The surface covered by the binder was a helical face of the DALR anticodon-binding domain-containing protein from Ichthyocystis, where acidic and basic side chains lay among valines, alanines, histidines and a tyrosine. The binder was a nanobody of 125 residues. Every structure and every effect on binding described here came from computation, and none from experiment.

The target sequence, possibly one domain of the protein: PTSRVLLVHIAEFPDVLKKCSEELSPHALTHYLKELAAVFHGFYNAERVLSDDSIMRSIRMRIVMTTQQVLRTGFKILGISAPKQM

The starting nanobody: QVQLQESGGGLVQAGGSLRLSCAASGGDIRLYNMGWFRQAPGKEREFVAASRRGGVGTYYADSVRGRFTISRDNAKNTVYLEMNSLKPEDTAVYYCAAPRRFTDNLDDPSEYDFWGQGTQVTVSS

Modelled complex:
């Protein structure tokens, strides 16, 4: 259940980037990343239920790594989009 | 794909309360940002409240803040709008809606793709 929300959210990343590029506005990306972080936090906490299945553990690790890459990429783009601090 | 059905509307005196329900089928409300809108006769559809998926937050139009509460019951796949201290100007058809894709403009009805049929709320003075 929490993995489905997370995967749906991750899949929307390219569309969010396209929207931000077309509008020359980073705020949709900011909101997207805030929501991604919240959904990821819920996913990560729910995965505390133990599973010794190595296939399921590998799938979960791929989801974690993909999420972290989306967050890293998104925040890097935000830094480029708003470079001035004054 | 997701289908929305509102219920709980009716006639109520000013100062009263109602709780609207939005039952979802064909989709899981956990995957959707959810919104409530209303439309009075001869007026544009107006934002009322929204709930972002993932527990991120809830948002309200200034005209209803402090009086209305949006909430979710994931087990029942249902979204609620609890309306207190109702006023005659709250009279409208209330609609539940969900966007197909992520949107940062939850108060814009053009961002929403799935709509219920609406439920009439009438507040008498």
């Amino acid at each position: 259940p929490t993995s489905r929300v997370l995967l749906v959210h991750i899949a929307e990343f390219p569309d969010v980037l396209k929207k931000c590029s077309e509008e020359l506005s980073p705020h949709a990306l900011t909101h997207y990343l805030k929501e991604l972080a919240a959904v990821f936090h819920g996913f990560y906490n729910a995965e505390r239920v133990l599973s010794d299945d190595s296939i399921m553990r590998s799938i979960r690790m791929r989801i974690v790594m993909t999420t972290q890459q989306v967050l890293r990429t998104g925040f890097k783009i935000l830094g480029i989009s708003a470079p001035k601090q004054m | 794909q997701v289908q929305l059905q509102e219920s709980g509307g009716g006639l109520v005196q000013a100062g009263g309360s109602l709780r609207l329900s939005c039952a979802a089928s064909g989709g899981d409300i956990r995957l959707y940002n959810m919104g409530w809108f209303r439309q009075a006769p001869g007026k544009e559809r107006e934002f009322v409240a929204a709930s972002r998926r993932g527990g991120v937050g809830t948002y309200y139009a200034d005209s209803v803040r402090g009086r209305f509460t949006i909430s979710r019951d994931n087990a029942k796949n249902t979204v609620y709008l609890e309306m207190n201290s109702l006023k005659p100007e709250d009279t409208a058809v209330y609609y539940c809606a969900a966007p197909r894709r992520f949107t940062d403009n939850l108060d814009d009805p053009s961002e929403y793709d799935f709509w219920g049929q609406g439920t009439q709320v009438t507040v008498s003075s």

Residues were numbered sequentially along each chain, not by an antibody scheme. Replacements fell in the nanobody's three binding loops, at positions 28 to 31 in CDR1, 52 to 59 in CDR2 and 101 to 108 in CDR3. Each round was built on, and compared with, the best design so far, called the parent sequence.

Round 1 combined R30L, G54I and D104Y. R30 had grazed the target's P1 and V5, G54 had grazed A38 and V39, and D104 had rested against A28 and H31. By the model, the variant was about as likely to bind as before, and it was not kept. L30 settled against target P1 and V5, I54 against V5 and V39, and Y104 added H27. Binder R101 also leaned on target D15, but V56 left E35, so gains and losses may have cancelled.

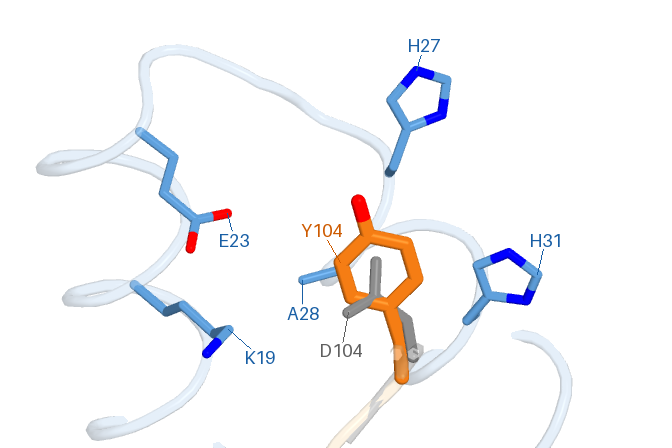
D104Y is shown near target H27, A28 and H31, with the old side chain gray, the new one orange and target residues blue. In every panel, a dashed line is a polar contact in that particular model; the description keeps to bonds found in a majority of the models.

Round 2 made R52T, G54D and F102N. Besides the light contacts of G54, these involved a salt bridge from R52 to target E35 and the seating of F102 among target H9, V16, H31, Y32 and E35. The model found the variant less likely to bind and could not place it reliably. The lost ion pair, the lost ring or a new acid near E35 could each have been responsible.

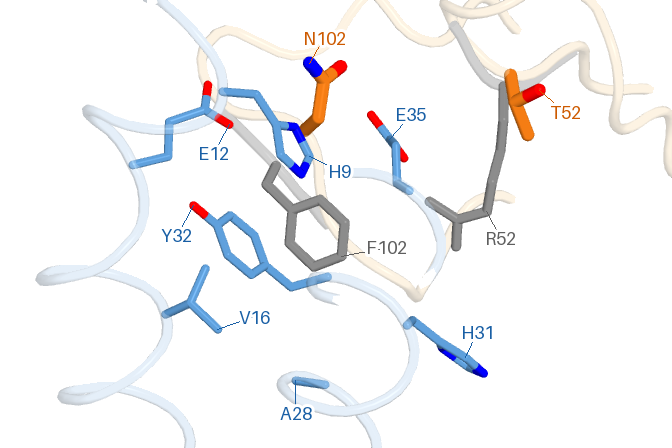
F102N and R52T are overlaid on the parent's pose beside target H31, Y32 and E35.

Round 3 tested R53Y alone. The arginine had formed a hydrogen bond to target H9 and salt bridges with E12 and E35. Binding became less likely in the model, with no dependable arrangement of the chains. A neutral tyrosine cannot form salt bridges, and in this parent sequence the loop apparently relied on them.

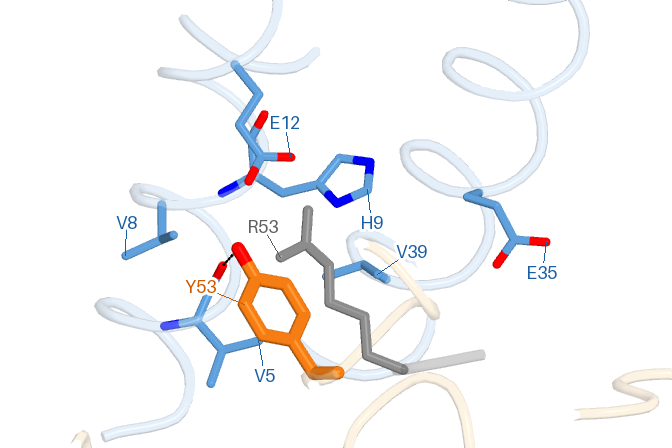
R53Y is shown with target V5, H9, E12 and E35.

Round 4 brought together L31A, R52G and R101Y. L31 had lain against target R4 and V5, while R52 and R101 had paired with E35 and D15, respectively. This design was predicted to be less likely to bind, and its position was uncertain. Trimming a nonpolar contact and removing two positive charges opposite acids were all plausible costs.

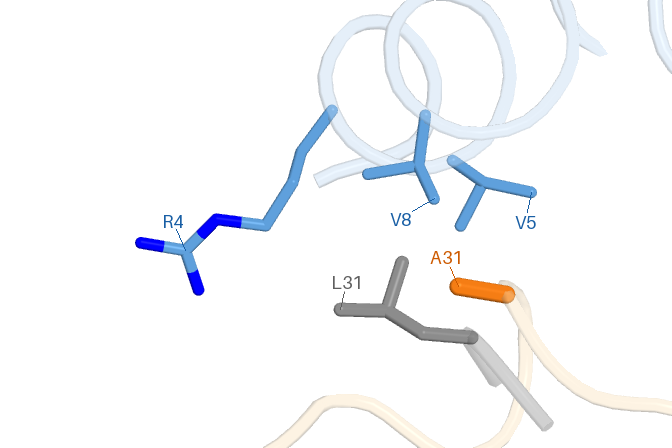
L31A is shown beside target R4, V5 and V8.

In round 5, L31F, R53E and R101V altered the leucine on target R4 and V5, the arginine at H9, E12 and E35, and the arginine at D15. The outcome was a nanobody less likely to bind, by the model. No trustworthy complex emerged. Repulsion between the new glutamate and the target's glutamates was a reasonable suspect, though it was not tested separately.

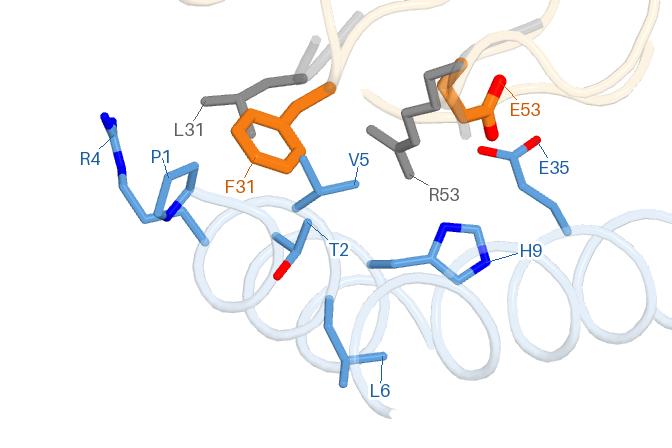
L31F and R53E are overlaid on the parent's pose near target R4, V5, H9 and E35.

Round 6 introduced R52Y, F102M and D104S, replacing the partner of target E35, the ring among H9, V16, H31, Y32 and E35, and the aspartate on A28 and H31. The model rated binding less likely and left the geometry unresolved. Flexible methionine may have been a poor substitute for a flat ring, although a salt bridge was removed too.

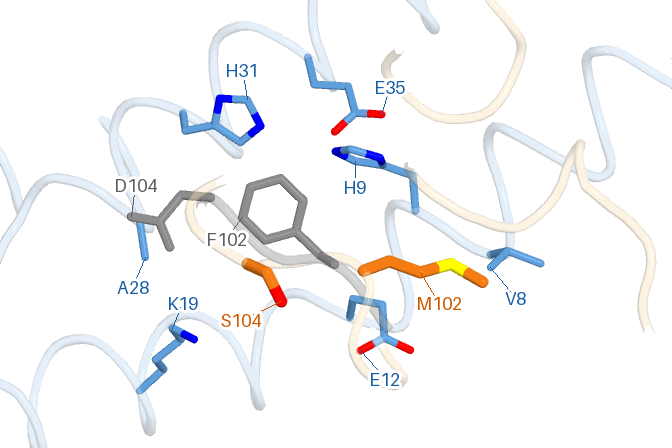
F102M and D104S are shown with target H9, A28, H31 and E35.

Round 7 made the single replacement F102W, at the phenylalanine surrounded by target H9, V16, H31, Y32 and E35. By the model, this nanobody was far more likely to bind, and it became the parent sequence. W102 retained the packing against V16, H31, Y32 and E35, and gained a hydrogen bond to E35 and a backbone hydrogen bond with E12. Tryptophan offers a broader ring and an NH donor, which probably suited a partly nonpolar site edged with acids.

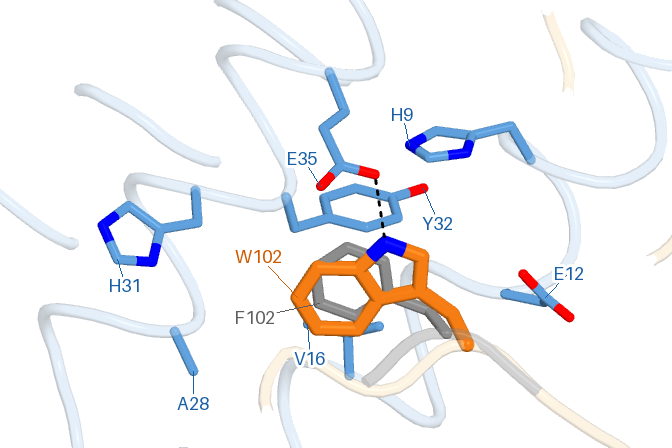
F102W is shown among target H9, E12, V16, H31, Y32 and E35.

Round 8 applied R30I, R53Y and G54T. R30 had sat near the like charge of target R4, R53 had contacted V5, H9 and E12, and G54 had skimmed V5. The variant was more likely to bind in the model, and all three replacements were carried forward. I30 lay on target V5, Y53 covered V5 and H9 while hydrogen bonding to H9, and T54 met E35 and V39 with a hydrogen bond to E35. R53Y had been unfavorable alone, so either its companions outweighed its cost or the new surroundings, including W102, made the arginine dispensable.

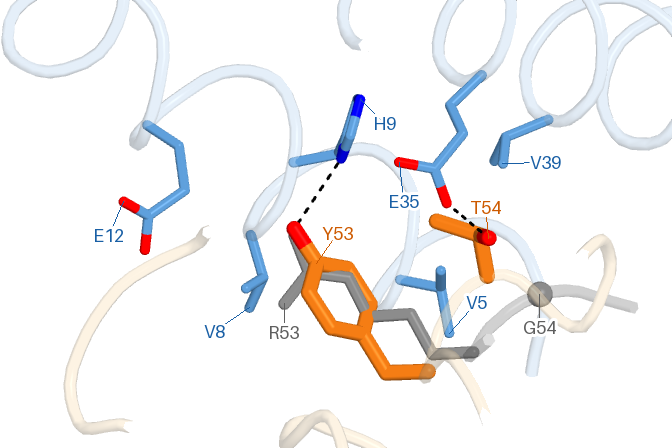
R53Y and G54T are shown with target V5, H9, E35 and V39.

Round 9 enlarged two side chains through Y53W and V56Y. Y53 had engaged target V5 and H9, and V56 had rested on E35 and A38. Predicted binding became far less likely, and the nanobody had no clear placement. Either larger ring may have crowded CDR2 against the target.

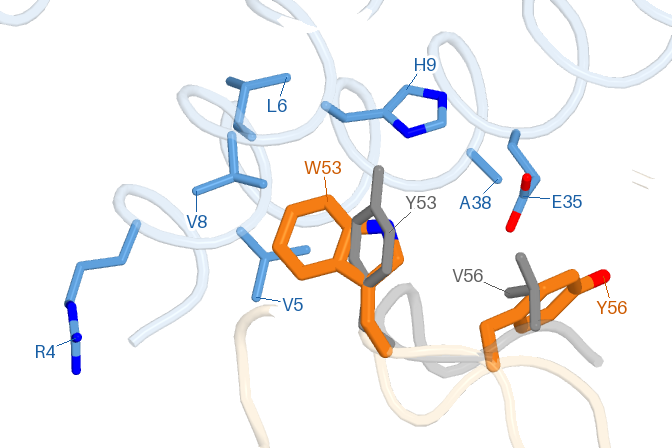
Y53W and V56Y are overlaid on the parent's pose near target V5, H9, E35 and A38.

Round 10 comprised L31V, Y53L and Y59F. L31 had touched target R4, V5 and V8, Y53 had held V5 and H9, and Y59 had only brushed H31. The model judged this design far less likely to bind. V31 reached only V8, L53 only V5, and F59 nothing consistently. The unchanged T54 also lost its hold on target E35, suggesting that the disturbance spread along CDR2.

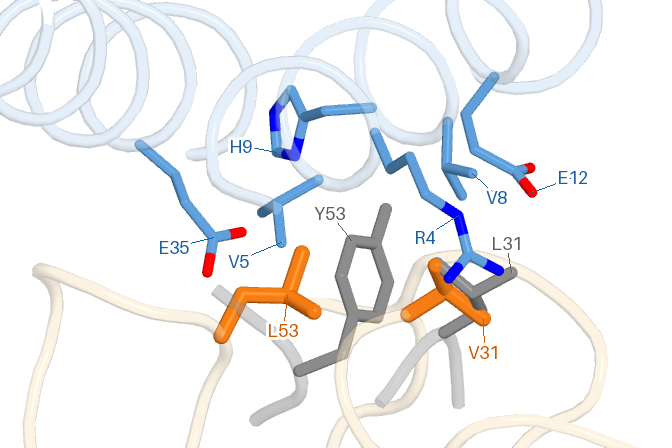
Y53L and L31V are shown with target R4, V5, V8 and H9.

Round 11 changed only the tyrosine lying on target V5 and H9, by Y53I. The variant was far less likely to bind, by the model, and no reliable complex was obtained. Nonpolar bulk alone was apparently insufficient, since isoleucine has neither a flat ring nor a hydroxyl to offer H9.

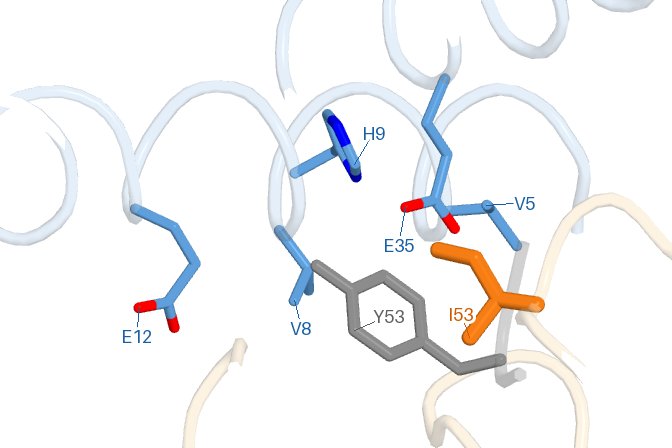
Y53I is shown beside target V5, V8 and H9.

Round 12 made T103P, at a residue with only glancing contact with target K19. Binding was computed to be far less likely, with the orientation left in doubt. So slight a contact did not explain the result. Proline restricts the backbone and removes its NH, which may have distorted the loop carrying W102.

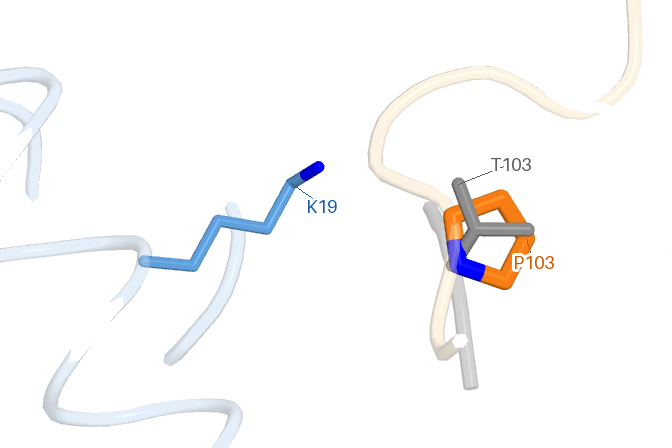
T103P is shown beside target K19.

Round 13 joined Y53R, T54I and R101N. Y53 and T54 had hydrogen bonded to target H9 and E35, respectively, and R101 had bridged to E12 and D15. The model considered the variant less likely to bind. R53 bonded to H9 and paired with E12, but I54 lay on E35 and V39 without a hydrogen bond, and N101 scarcely reached its two acids. The restored arginine seemingly could not offset these losses.

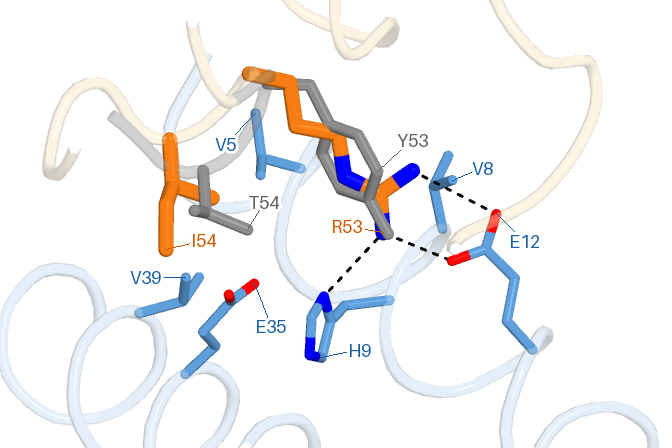
Y53R and T54I are shown with target H9, E12, E35 and V39.

Round 14 tried W102S. The tryptophan had spanned target H9, E12, V16, A28, H31 and Y32, with hydrogen bonds to E12 and E35. With serine, the nanobody was far less likely to bind in the model and could not be positioned with confidence. The small side chain presumably left most of this site unfilled.

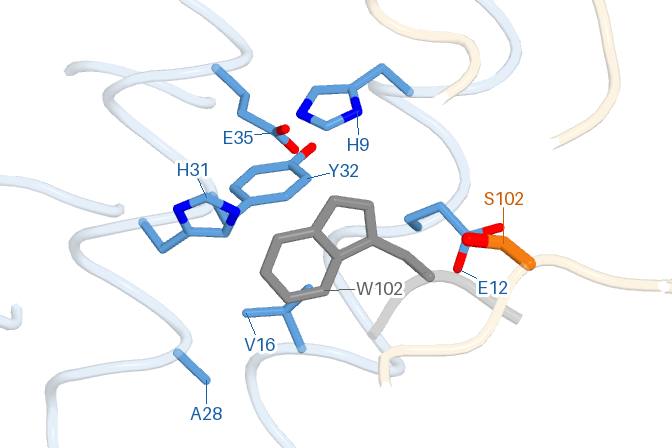
W102S is shown among target H9, E12, V16, H31, Y32 and E35.

Round 15 combined D28P, Y53W and Y59T. D28 had formed a salt bridge with target R4, Y53 had covered V5 and H9, and Y59 had grazed H31. By the model, binding was far less likely, and the new contacts were indeterminate. Tryptophan at 53 was shared with round 9, but the lost ion pair or a stiffened CDR1 could also have mattered.

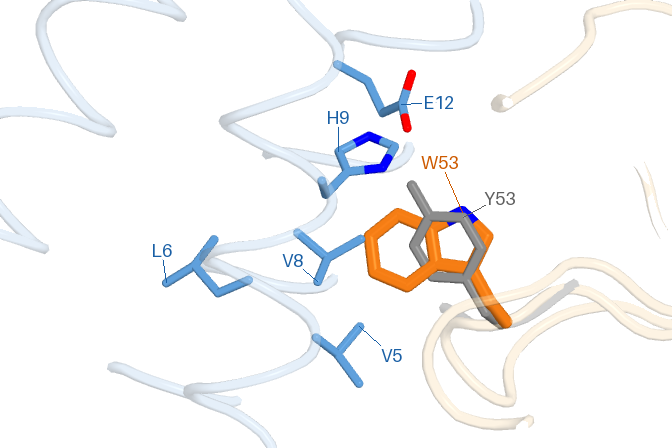
Y53W is overlaid on the parent's pose beside target V5, V8 and H9.

Round 16 paired R52T with T103L. R52 had lain along target H31 and formed a salt bridge with E35, whereas T103 had just reached K19. The prediction was a design far less likely to bind, with no settled placement. Every variant lacking R52 had fared poorly, consistent with a useful ion pair, though none changed that residue alone.

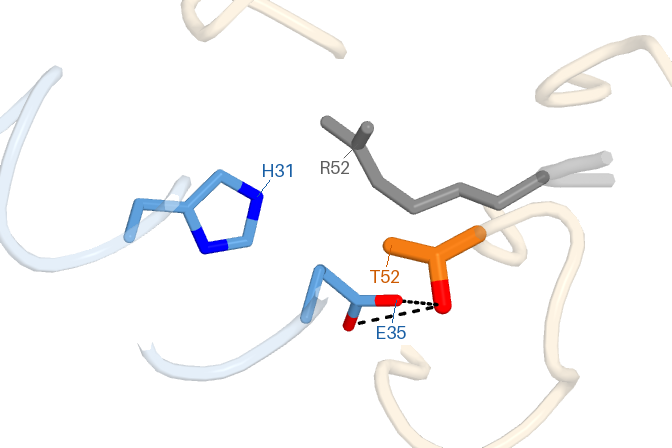
R52T is shown with target H31 and E35.

Round 17 made L31I and D108P. L31 had contacted target R4, V5 and V8, while D108 had no lasting contact with the target. The model found this variant more likely to bind, and both replacements entered the parent sequence. I31 touched R4 and V8, binder D28 gained packing against R4, and P108 still made no steady contact. These small shifts did not clearly explain the gain, which might have reflected a better CDR1 fit or a more rigid CDR3.

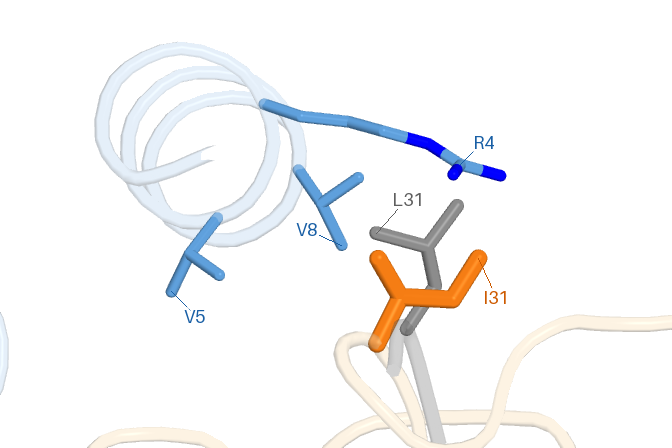
L31I is shown beside target R4, V5 and V8.

Round 18 introduced D28N and T54L. D28 had paired with target R4, and T54 had nestled among H9, E35 and V39, hydrogen bonding to E35. The nanobody became far less likely to bind, by the model, which gave no firm picture of the complex. Asparagine lacks the charge and leucine the hydroxyl, so either lost interaction could have contributed.

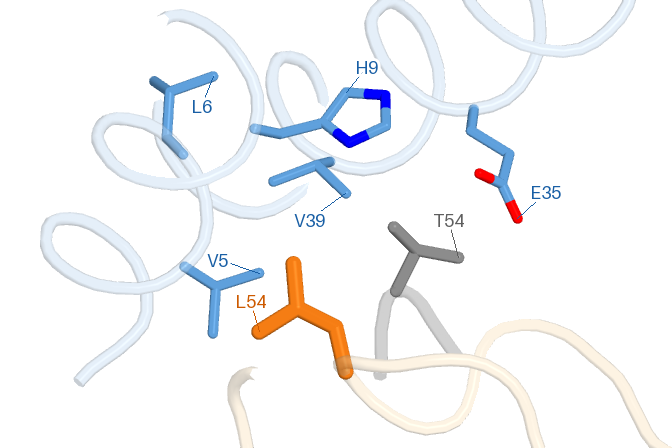
T54L is overlaid on the parent's pose near target H9, E35 and V39.

Round 19 made Y53H and T54D, replacing the tyrosine on target V5 and H9 and the threonine bonded to E35. Binding was far less likely according to the model, and the arrangement was again uncertain. Aspartate may have been repelled by E35, and the shorter histidine may not have reproduced the tyrosine's contacts.

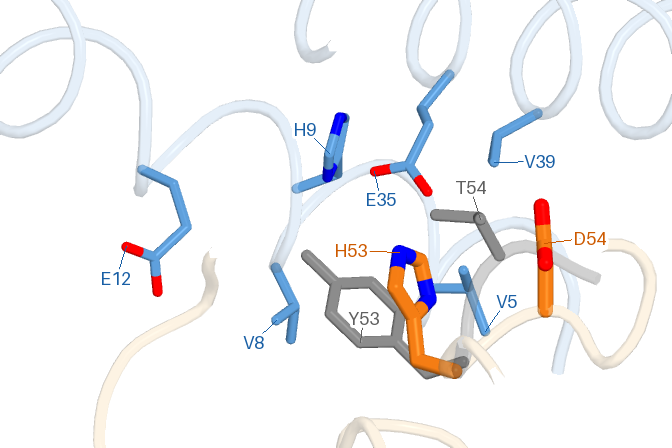
Y53H and T54D are overlaid on the parent's pose beside target V5, H9, E35 and V39.

The best design was that of round 17, carrying R30I, L31I, R53Y, G54T, F102W and D108P. By the model, it was far more likely to bind than the starting nanobody, and its interface was predicted with confidence.

Its sequence: QVQLQESGGGLVQAGGSLRLSCAASGGDIIIYNMGWFRQAPGKEREFVAASRYTGVGTYYADSVRGRFTISRDNAKNTVYLEMNSLKPEDTAVYYCAAPRRWTDNLDPPSEYDFWGQGTQVTVSS

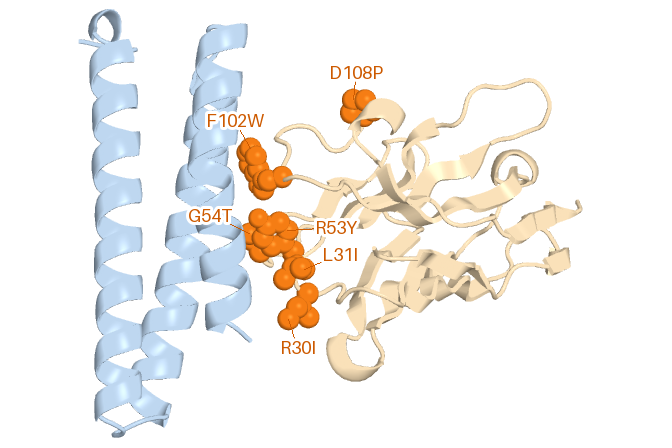
The whole final complex is shown with the target pale blue, the binder pale orange and the side chains that differ from the start as orange spheres.

Taken together, the predictions favored a large aromatic side chain with a hydrogen bond donor at binder position 102, where tryptophan lay among target H9, E12, V16, H31 and Y32 and bonded to E35. Once that tryptophan was present, they favored tyrosine at 53, against target V5 and H9, together with a small hydroxyl-bearing threonine at 54, against E35 and V39. Complementary charges surrounded this core, with binder D28, R52 and R101 facing target R4, E35 and E12, respectively. Isoleucines at 30 and 31 and proline at 108 belonged to favorable combinations, although only positions 53, 102 and 103 were tested singly.

The clearest things to avoid were a small residue at 102, an aliphatic one at 53 and proline at 103. The combined replacements also argued, less directly, against acids at 53 or 54, bulkier rings in CDR2 and removal of the charged partners around the rim.